Designing a minibinder for the Herbaspirillum 3-isopropylmalate dehydratase small subunit

Target sequence: MTPFVQLTSHLVPIERENVDTDAILPKQYMAMITRQGYGAYLFDSWRYREAGAPGQDNSHRTPYPDFPLNMPVYEGAQILLGGRNFGCGSSREHAVWAIQQHGIRALIASSFADIFYGNCIRNGVLPISLPAETVAALFDLVRQHGRVETTIDLKAQQVRVANQHAEIACSFEIEARHKSSLLLGLDEIGRILAENRTALEKLEARRFVEESWLK

Starting binder sequence: DEEILKLLRELEKLYEKVNYYDYKIDKLKYKIKKVKDKKEEGDEDEEELEEKEKELKKERKSYEKKWEKAFKKLFFVQKELKKEIKKAKKKQ

The predicted pose of the binder on its target:
């Protein structure tokens, strides 16, 4: 993922408080041994009527048509709008992997669980806390108009909506270490290490096989 | 490539340190919040809670310094790694 600097995207609304990590990524997907492929299971138990399993083809499942991730108007959104205490529950980094791998780069809510917030930063997902009134206004705009183009500027620490129906501009707070991690791409370093660890393991396995026959 | 492998191992070491220090800072911030909440409730010895808060803040500051040092080194090593990768690609 490229370092976070500026993002323009519409919003996908999850208008619920206390969205926990079990909702974000159900426990059955914790058994996956890879770091990839979690994006397909984001909010899995809320998206589909039938229970899912790792590696399952979702084409056989019945989507709830009113769940925002199943609605065409929100397709491709990189910004998720959520309610108070987003990411509560257990401290599962896998939930953030699901968010990130689905294509979400930023979260806007009135508050986040502390450990979830840190996991977002480490994975290149920007968690933005805004006043509850501002978050409510954003939900109202999405409800009224569907697609609401939103611009996030990390360097300026600003969120801006400017369209024919509304103009919202607000600042957000972020600790210097978190801002630096996102601007410089700490998550990219994690990706580089994961990619090269696999290659190094394969190379060492080849060397061991080639050398062992010489013994 | 030996130089690239050396840089990758150093990058991994520093990345783990940065994440560990991040975790410790966040954990200490949570503990400090809990102490502040107890002080506001007035249920316990305020003088003892004040001293505990000061100790936790001192420990947090120590990890913030460690984080900053490791973070600067991490991105220096990342830059060196990118240079070595570019050099290897040009030879091919």
């Amino acid at each position: 993922m490229t370092p976070f600097v500026q993002l323009t995207s519409h919003l996908v609304p999850i208008e619920r408080e206390n969205v926990d990590t079990d909702a974000i990524l159900p426990k059955q997907y914790m058994a996956m041994i890879t770091r990839q492929g979690y994006g397909a299971y984001l909010f899995d138990s809320w998206r589909y009527r039938e229970a899912g399993a790792p590696g399952q083809d979702n084409s056989h499942r019945t989507p709830y048509p009113d769940f925002p991730l199943n609605m065409p108007v929100y397709e491709g959104a990189q910004i998720l709008l959520g309610g108070r205490n987003f990411g509560c529950g257990s401290s599962r980094e896998h939930a953030v992997w699901a968010i990130q791998q689905h294509g979400i780069r930023a979260l806007i809510a009135s508050s986040f669980a502390d450990i979830f917030y840190g996991n977002c930063i480490r994975n290149g997902v920007l968690p933005i806390s805004l006043p509850a009134e501002t978050v409510a206004a954003l939900f109202d705009l999405v409800r009224q108009h569907g697609r609401v183009e939103t611009t996030i500027d990390l360097k300026a620490q600003q969120v801006r909506v400017a369209n024919q129906h509304a103009e919202i501009a607000c600042s957000f707070e972020i600790e210097a270490r978190h801002k630096s991690s996102l601007l410089l791409g700490l998550d990219e370093i994690g990706r580089i290490l994961a990619e090269n660890r696999t290659a190094l393991e394969k190379l060492e396995a080849r060397r061991f096989v080639e050398e062992s026959w010489l013994k | 490539d030996e130089e690239i492998l050396k840089l990758l191992r150093e990058l991994e070491k520093l990345y783990e340190k940065v994440n560990y220090y991040d975790y410790k800072i966040d954990k200490l911030k949570y503990k400090i919040k809990k102490v502040k909440d107890k002080k506001e409730e007035g249920d316990e010895d305020e003088e003892e809670l004040e001293e505990k808060e000061k100790e936790l803040k001192k420990e947090r500051k120590s990890y913030e310094k460690k984080w900053e040092k490791a973070f600067k080194k991490l991105f220096f090593v990342q830059k060196e790694l990118k240079k070595e990768i570019k050099k290897a690609k040009k030879k091919q």

All structures and binding changes here are computed predictions, not measurements.

1. Problem: In the binder's second helix, F71 rests on target S180, S181 and L184, and F75 on target L184, G185 and I189. How do F71I and F75N affect the bound state? Solution: It is predicted to be destabilised, so the starting design remains the current lead. I71 trades the target serines for L186, and N75 reaches only L184. Lost aromatic coverage is a plausible cause, though either mutation could be responsible.

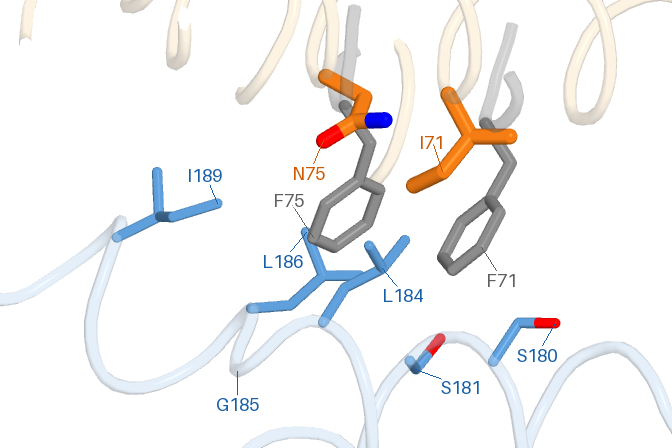
F71I and F75N near target S180, S181, L184 and I189, with old side chains gray, new ones orange and target residues blue. Each close-up shows one of several predicted models, with close polar atoms joined by dashes; only those that persist from model to model count as bonds in the text.

2. Problem: Binder L8 touches target N196 and L200, I25 lies against target R177, and F71 covers target S180, S181 and L184. Do L8N, I25F and F71W together hold the target more firmly? Solution: No, far less firmly, by prediction. No reliable bound arrangement emerges, so contacts cannot show whether the polar asparagine or the larger rings are at fault.

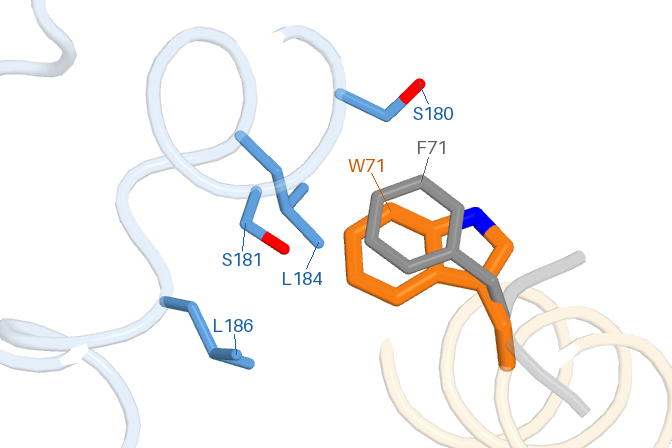
F71W with target S180, S181, L184 and L186.

3. Problem: Binder L11 sits against target I189 and L193, while D26 pairs with target R177. Are L11F and D26E likely to make the binder stickier? Solution: No, it is predicted to be much less sticky. Both keep their partners, but E26 approaches the similarly negative target E175, and binder L8, Y15 and V18 lose contacts. Repulsion, or a bulky ring displacing the first helix, may explain this.

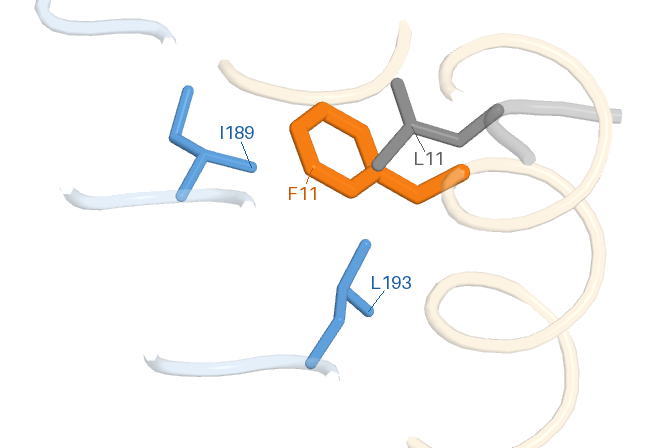
L11F with target I189 and L193.

4. Problem: Binder L8 contacts target N196 and L200, Q78 touches target I189, and K82 forms a salt bridge with target E188. What do L8H, Q78H and K82R do to the bound state? Solution: Its predicted stability barely changes, and the current lead stays. H8 touches target L193 and hydrogen-bonds to N196, H78 retains I189, and R82 has no lasting partner. New salt bridges, from binder E16 to target R197 and binder K33 to target D114, may offset the losses.

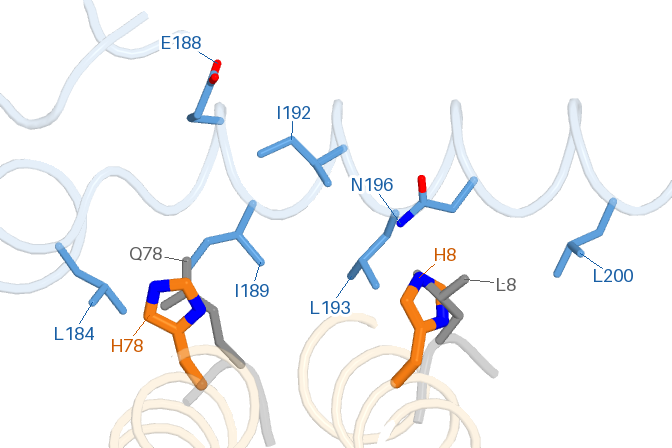
L8H and Q78H with target E188, I189, L193, N196 and L200.

5. Problem: Binder D22 pairs with target R177, and L74 nestles against target I189. Is the target bound more firmly with D22L and L74F? Solution: No, the predicted hold is far weaker, with no trustworthy placement of the binder. Leucine cannot balance arginine's charge, and phenylalanine may crowd the space beside target I189, but these effects cannot be separated.

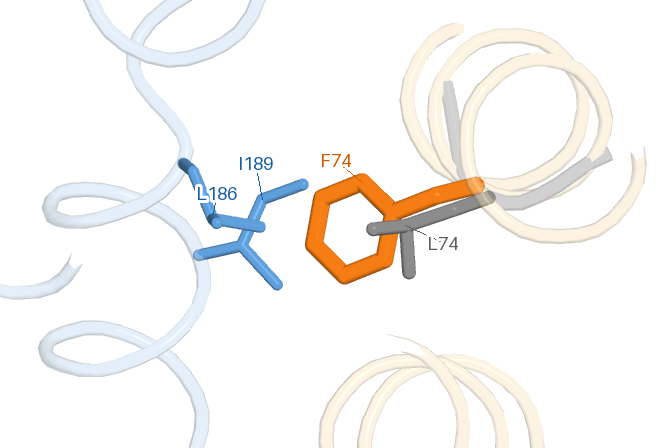
L74F laid onto the earlier design's pose, with target L186 and I189.

6. Problem: Binder L5 grazes target L200, D22 pairs with target R177, and K29 pairs with target E175 near the positive R177. Should L5M, D22Q and K29R increase stickiness? Solution: No, a large drop is predicted. M5 spreads over target A199, L200 and L203, and R29 keeps its salt bridge. However, Q22 offers target R177 only a hydrogen bond, and binder I25 loses touch with that arginine. Removing the charge at 22 is again a suspect.

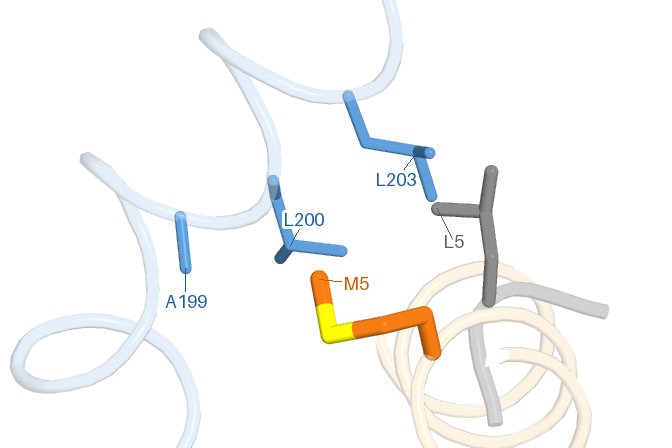
L5M with target A199, L200 and L203.

7. Problem: Binder N19 brushes target R122 and L186, Y30 has no regular partner, and Q78 touches target I189. How would you characterise the impact of N19M, Y30V and Q78Y? Solution: The modelled bound state is stabilised, and this design becomes the current lead. M19 settles against target R122 and L186, Y78 spans target L184 and I189, and V30 stays clear. Added nonpolar surface plausibly outweighs contacts lost by binder Y15, V18 and L74, though no mutation is tested alone.

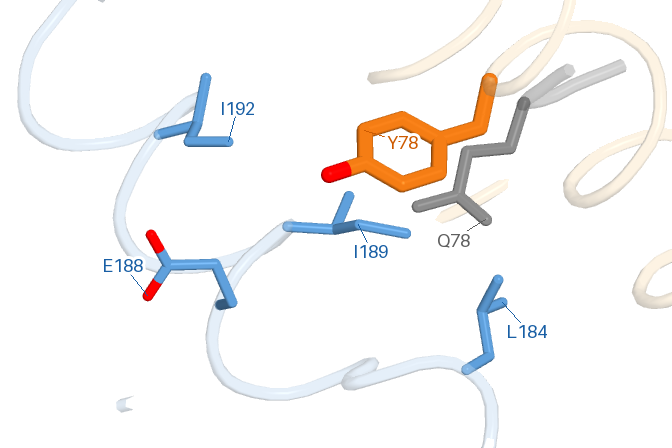
Q78Y with target L184, E188, I189 and I192.

8. Problem: Binder K6 makes no consistent contact. E12 touches target L193 and pairs with R197, but lies near the negative E204, while D26 pairs with target R122 and R177. Do K6E, E12R and D26S give a firmer hold? Solution: Yes, a firmer hold is predicted, and all three join the current lead. E6 pairs with target R207, while R12 pairs with target E204 and lies across L193 and L200. S26 merely skims target R177. Better charge matching near the target's C-terminal end probably compensates for the surrendered salt bridges.

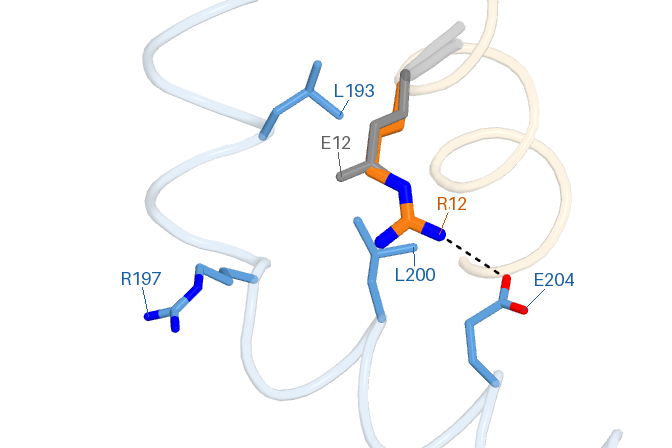
E12R with target L193, R197, L200 and E204.

9. Problem: Binder R12 engages target L193, L200 and E204, while D22 pairs with target R177 and I25 leans on it. Are R12E, D22Q and I25R likely to be stickier? Solution: No, the computed binding is far weaker, and the binder finds no dependable position. The chemistry suggests why: E12 would face target E204 again, and target R177 would lose an acidic partner while gaining a positive neighbour.

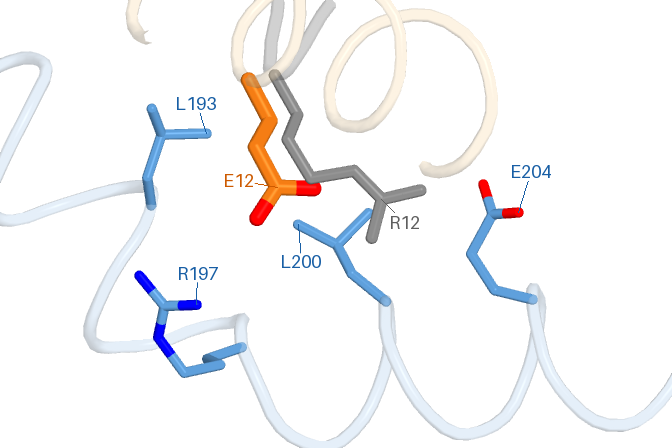
R12E with target L193, R197, L200 and E204.

10. Problem: Binder L8 meets target N196 and L200, and Y15 covers target L186, I189, G190 and L193. What happens to the bound state with L8H and Y15M? Solution: It is predicted to be greatly destabilised. H8 keeps only target L200, M15 misses target G190, and binder R12 loses its nonpolar contacts. Since L8H is tolerated in design 4, albeit in a different background, suspicion falls on Y15M. A flat ring may suit the shallow surface over glycine.

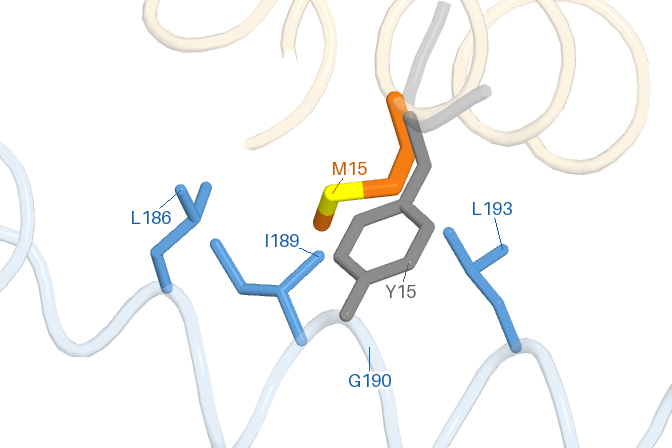
Y15M with target L186, I189, G190 and L193.

11. Problem: Binder R12 lies over target L193 and L200 and pairs with E204, while L74 touches target I189. Do R12K and L74Y bind more firmly than the current lead? Solution: No, predicted binding falls sharply, leaving no credible complex. Lysine preserves the charge, and design 5 fares similarly with a ring at 74, so crowding there is the likelier explanation.

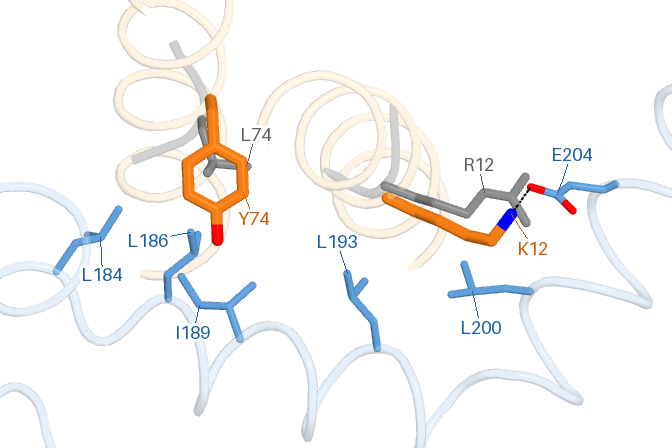
R12K and L74Y with target L186, I189, L193, L200 and E204.

12. Problem: Binder F71 covers target S180, S181 and L184, and F75 contacts target L184, L186 and I189. Would F71H and F75L make a stickier binder? Solution: No, it is expected to be less sticky. H71 loses target S181, and L75 retains only L184. Histidine is smaller and more polar than phenylalanine and may cover this patch less well, although F75L could contribute.

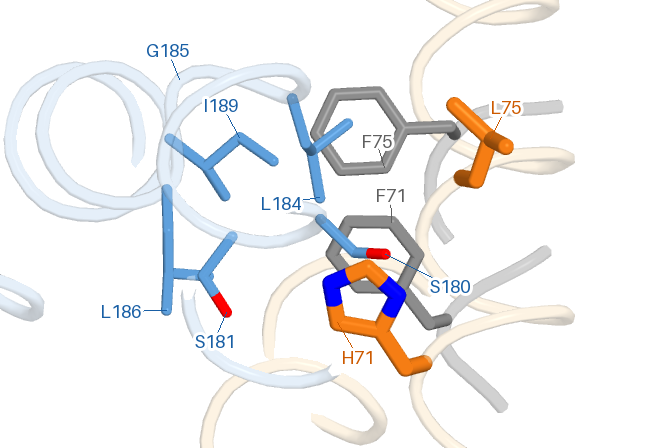
F71H and F75L with target S180, S181, L184, L186 and I189.

13. Problem: Binder E2 pairs with target R207, and R9 pairs with target E204 while lying near the positive R207. How do E2P and R9L affect the bound state? Solution: It is essentially unaltered in the prediction, so neither is kept. P2 has no stable contact, and L9 rests on target L200, L203 and E204. Nonpolar contact and relief from repulsion may balance the lost salt bridges.

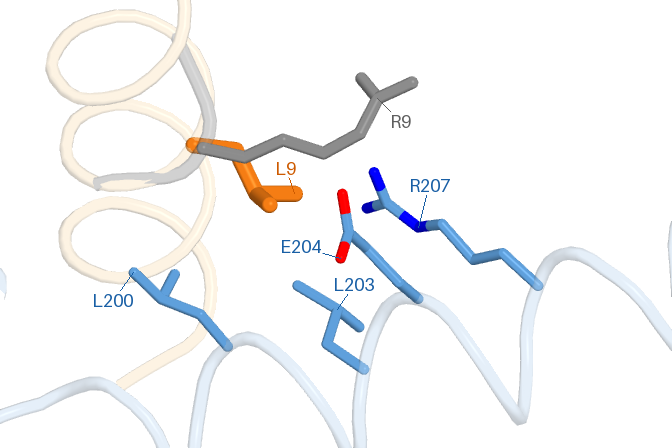
R9L with target L200, L203, E204 and R207.

14. Problem: Binder R9 sits between its partner, target E204, and the like-charged R207, while F75 touches target L184, L186 and I189. Do R9K and F75I tighten the hold? Solution: No, the modelled hold is about as firm, and the current lead stands. K9 exchanges target E204 for L203, still near R207, and I75 reaches only target L184. The ring at 75 appears dispensable, which points toward F71 as the important loss in designs 1 and 12.

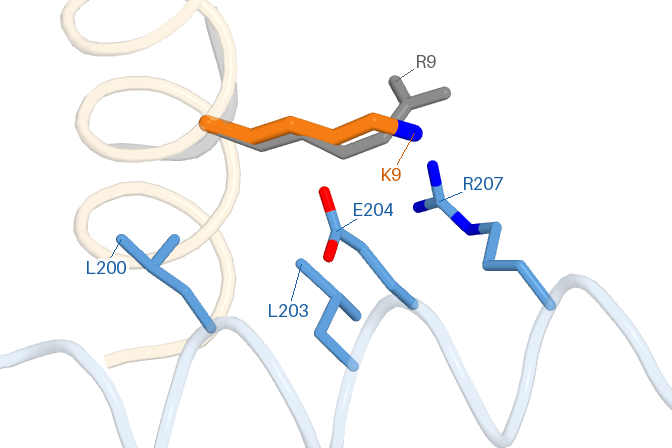
R9K with target L200, L203, E204 and R207.

15. Problem: Binder K33 has no persistent partner, and F75 lies against target L184, L186 and I189. Are K33S and F75A likely to add stickiness? Solution: Yes, the binder is predicted to be stickier, and both enter the current lead. S33 remains out of contact, and A75 touches only target L184. Binder Y78 regains target L184, and R9 reaches target L203. Alanine may leave room for the tyrosine, but the contacts do not settle which mutation helps.

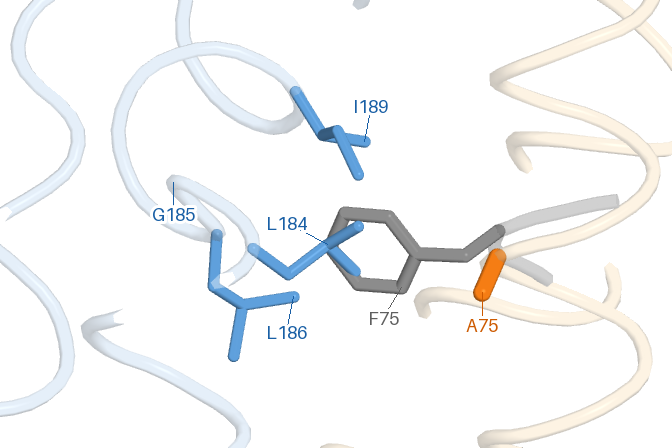
F75A with target L184, G185, L186 and I189.

16. Problem: Binder K29 pairs with target E175 near the positive R177, while Y20 and R60 have no regular target contacts. What is the impact of Y20F, K29Q and R60K on the bound state? Solution: Little change is predicted, and the current lead is retained. None of the new side chains engages the target steadily, and binder M19 loses target L186. At 29, removing an attraction and a repulsion together may roughly cancel out.

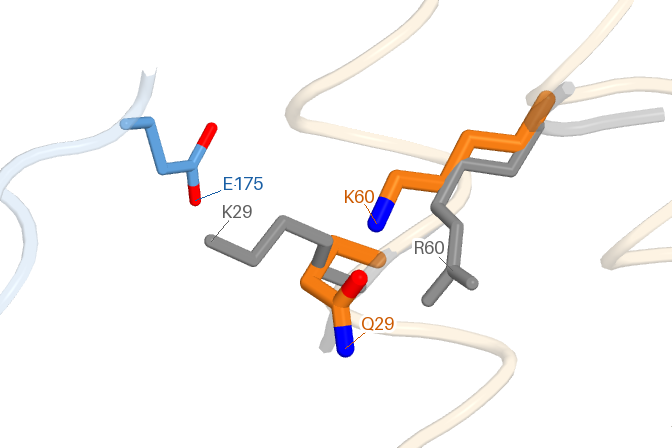
K29Q and R60K with target E175.

The best overall is design 15, which carries K6E, E12R, N19M, D26S, Y30V, K33S, F75A and Q78Y. It is predicted to bind far better than the start, with a confidently modelled interface.

Final binder sequence: DEEILELLRELRKLYEKVMYYDYKISKLKVKISKVKDKKEEGDEDEEELEEKEKELKKERKSYEKKWEKAFKKLAFVYKELKKEIKKAKKKQ

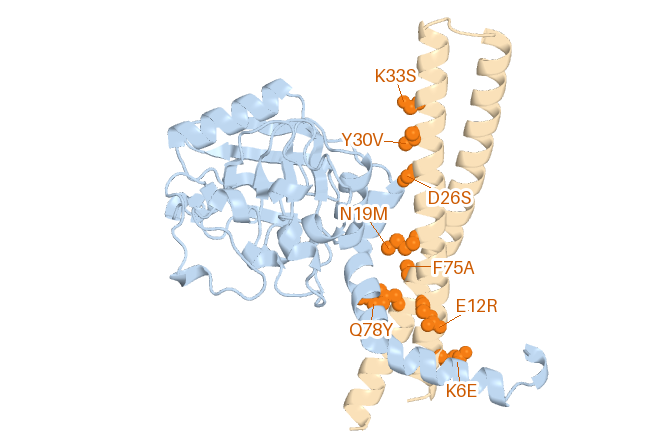
The whole final complex, target pale blue and binder pale orange, with side chains that differ from the start as orange spheres.

The predictions favor nonpolar coverage of target L184, L186, I189, L193 and L200. On the binder, that means aromatic rings at 15 and 71, leucines at 8, 11 and 74, methionine at 19 and tyrosine at 78, with small alanine sufficient at 75. Around this patch they favor matched charges: aspartate at 22 for target R177 and R122, arginine at 12 for target E204, and glutamate at 6 for target R207. Binder positions 2, 9 and 29 appear more forgiving.

The predictions disfavor neutralising D22, replacing Y15 or F71, and putting rings at 74 or possibly 11. Because every design combines mutations, these preferences are inferences, best supported at 22, 71 and 74, where the pattern repeats.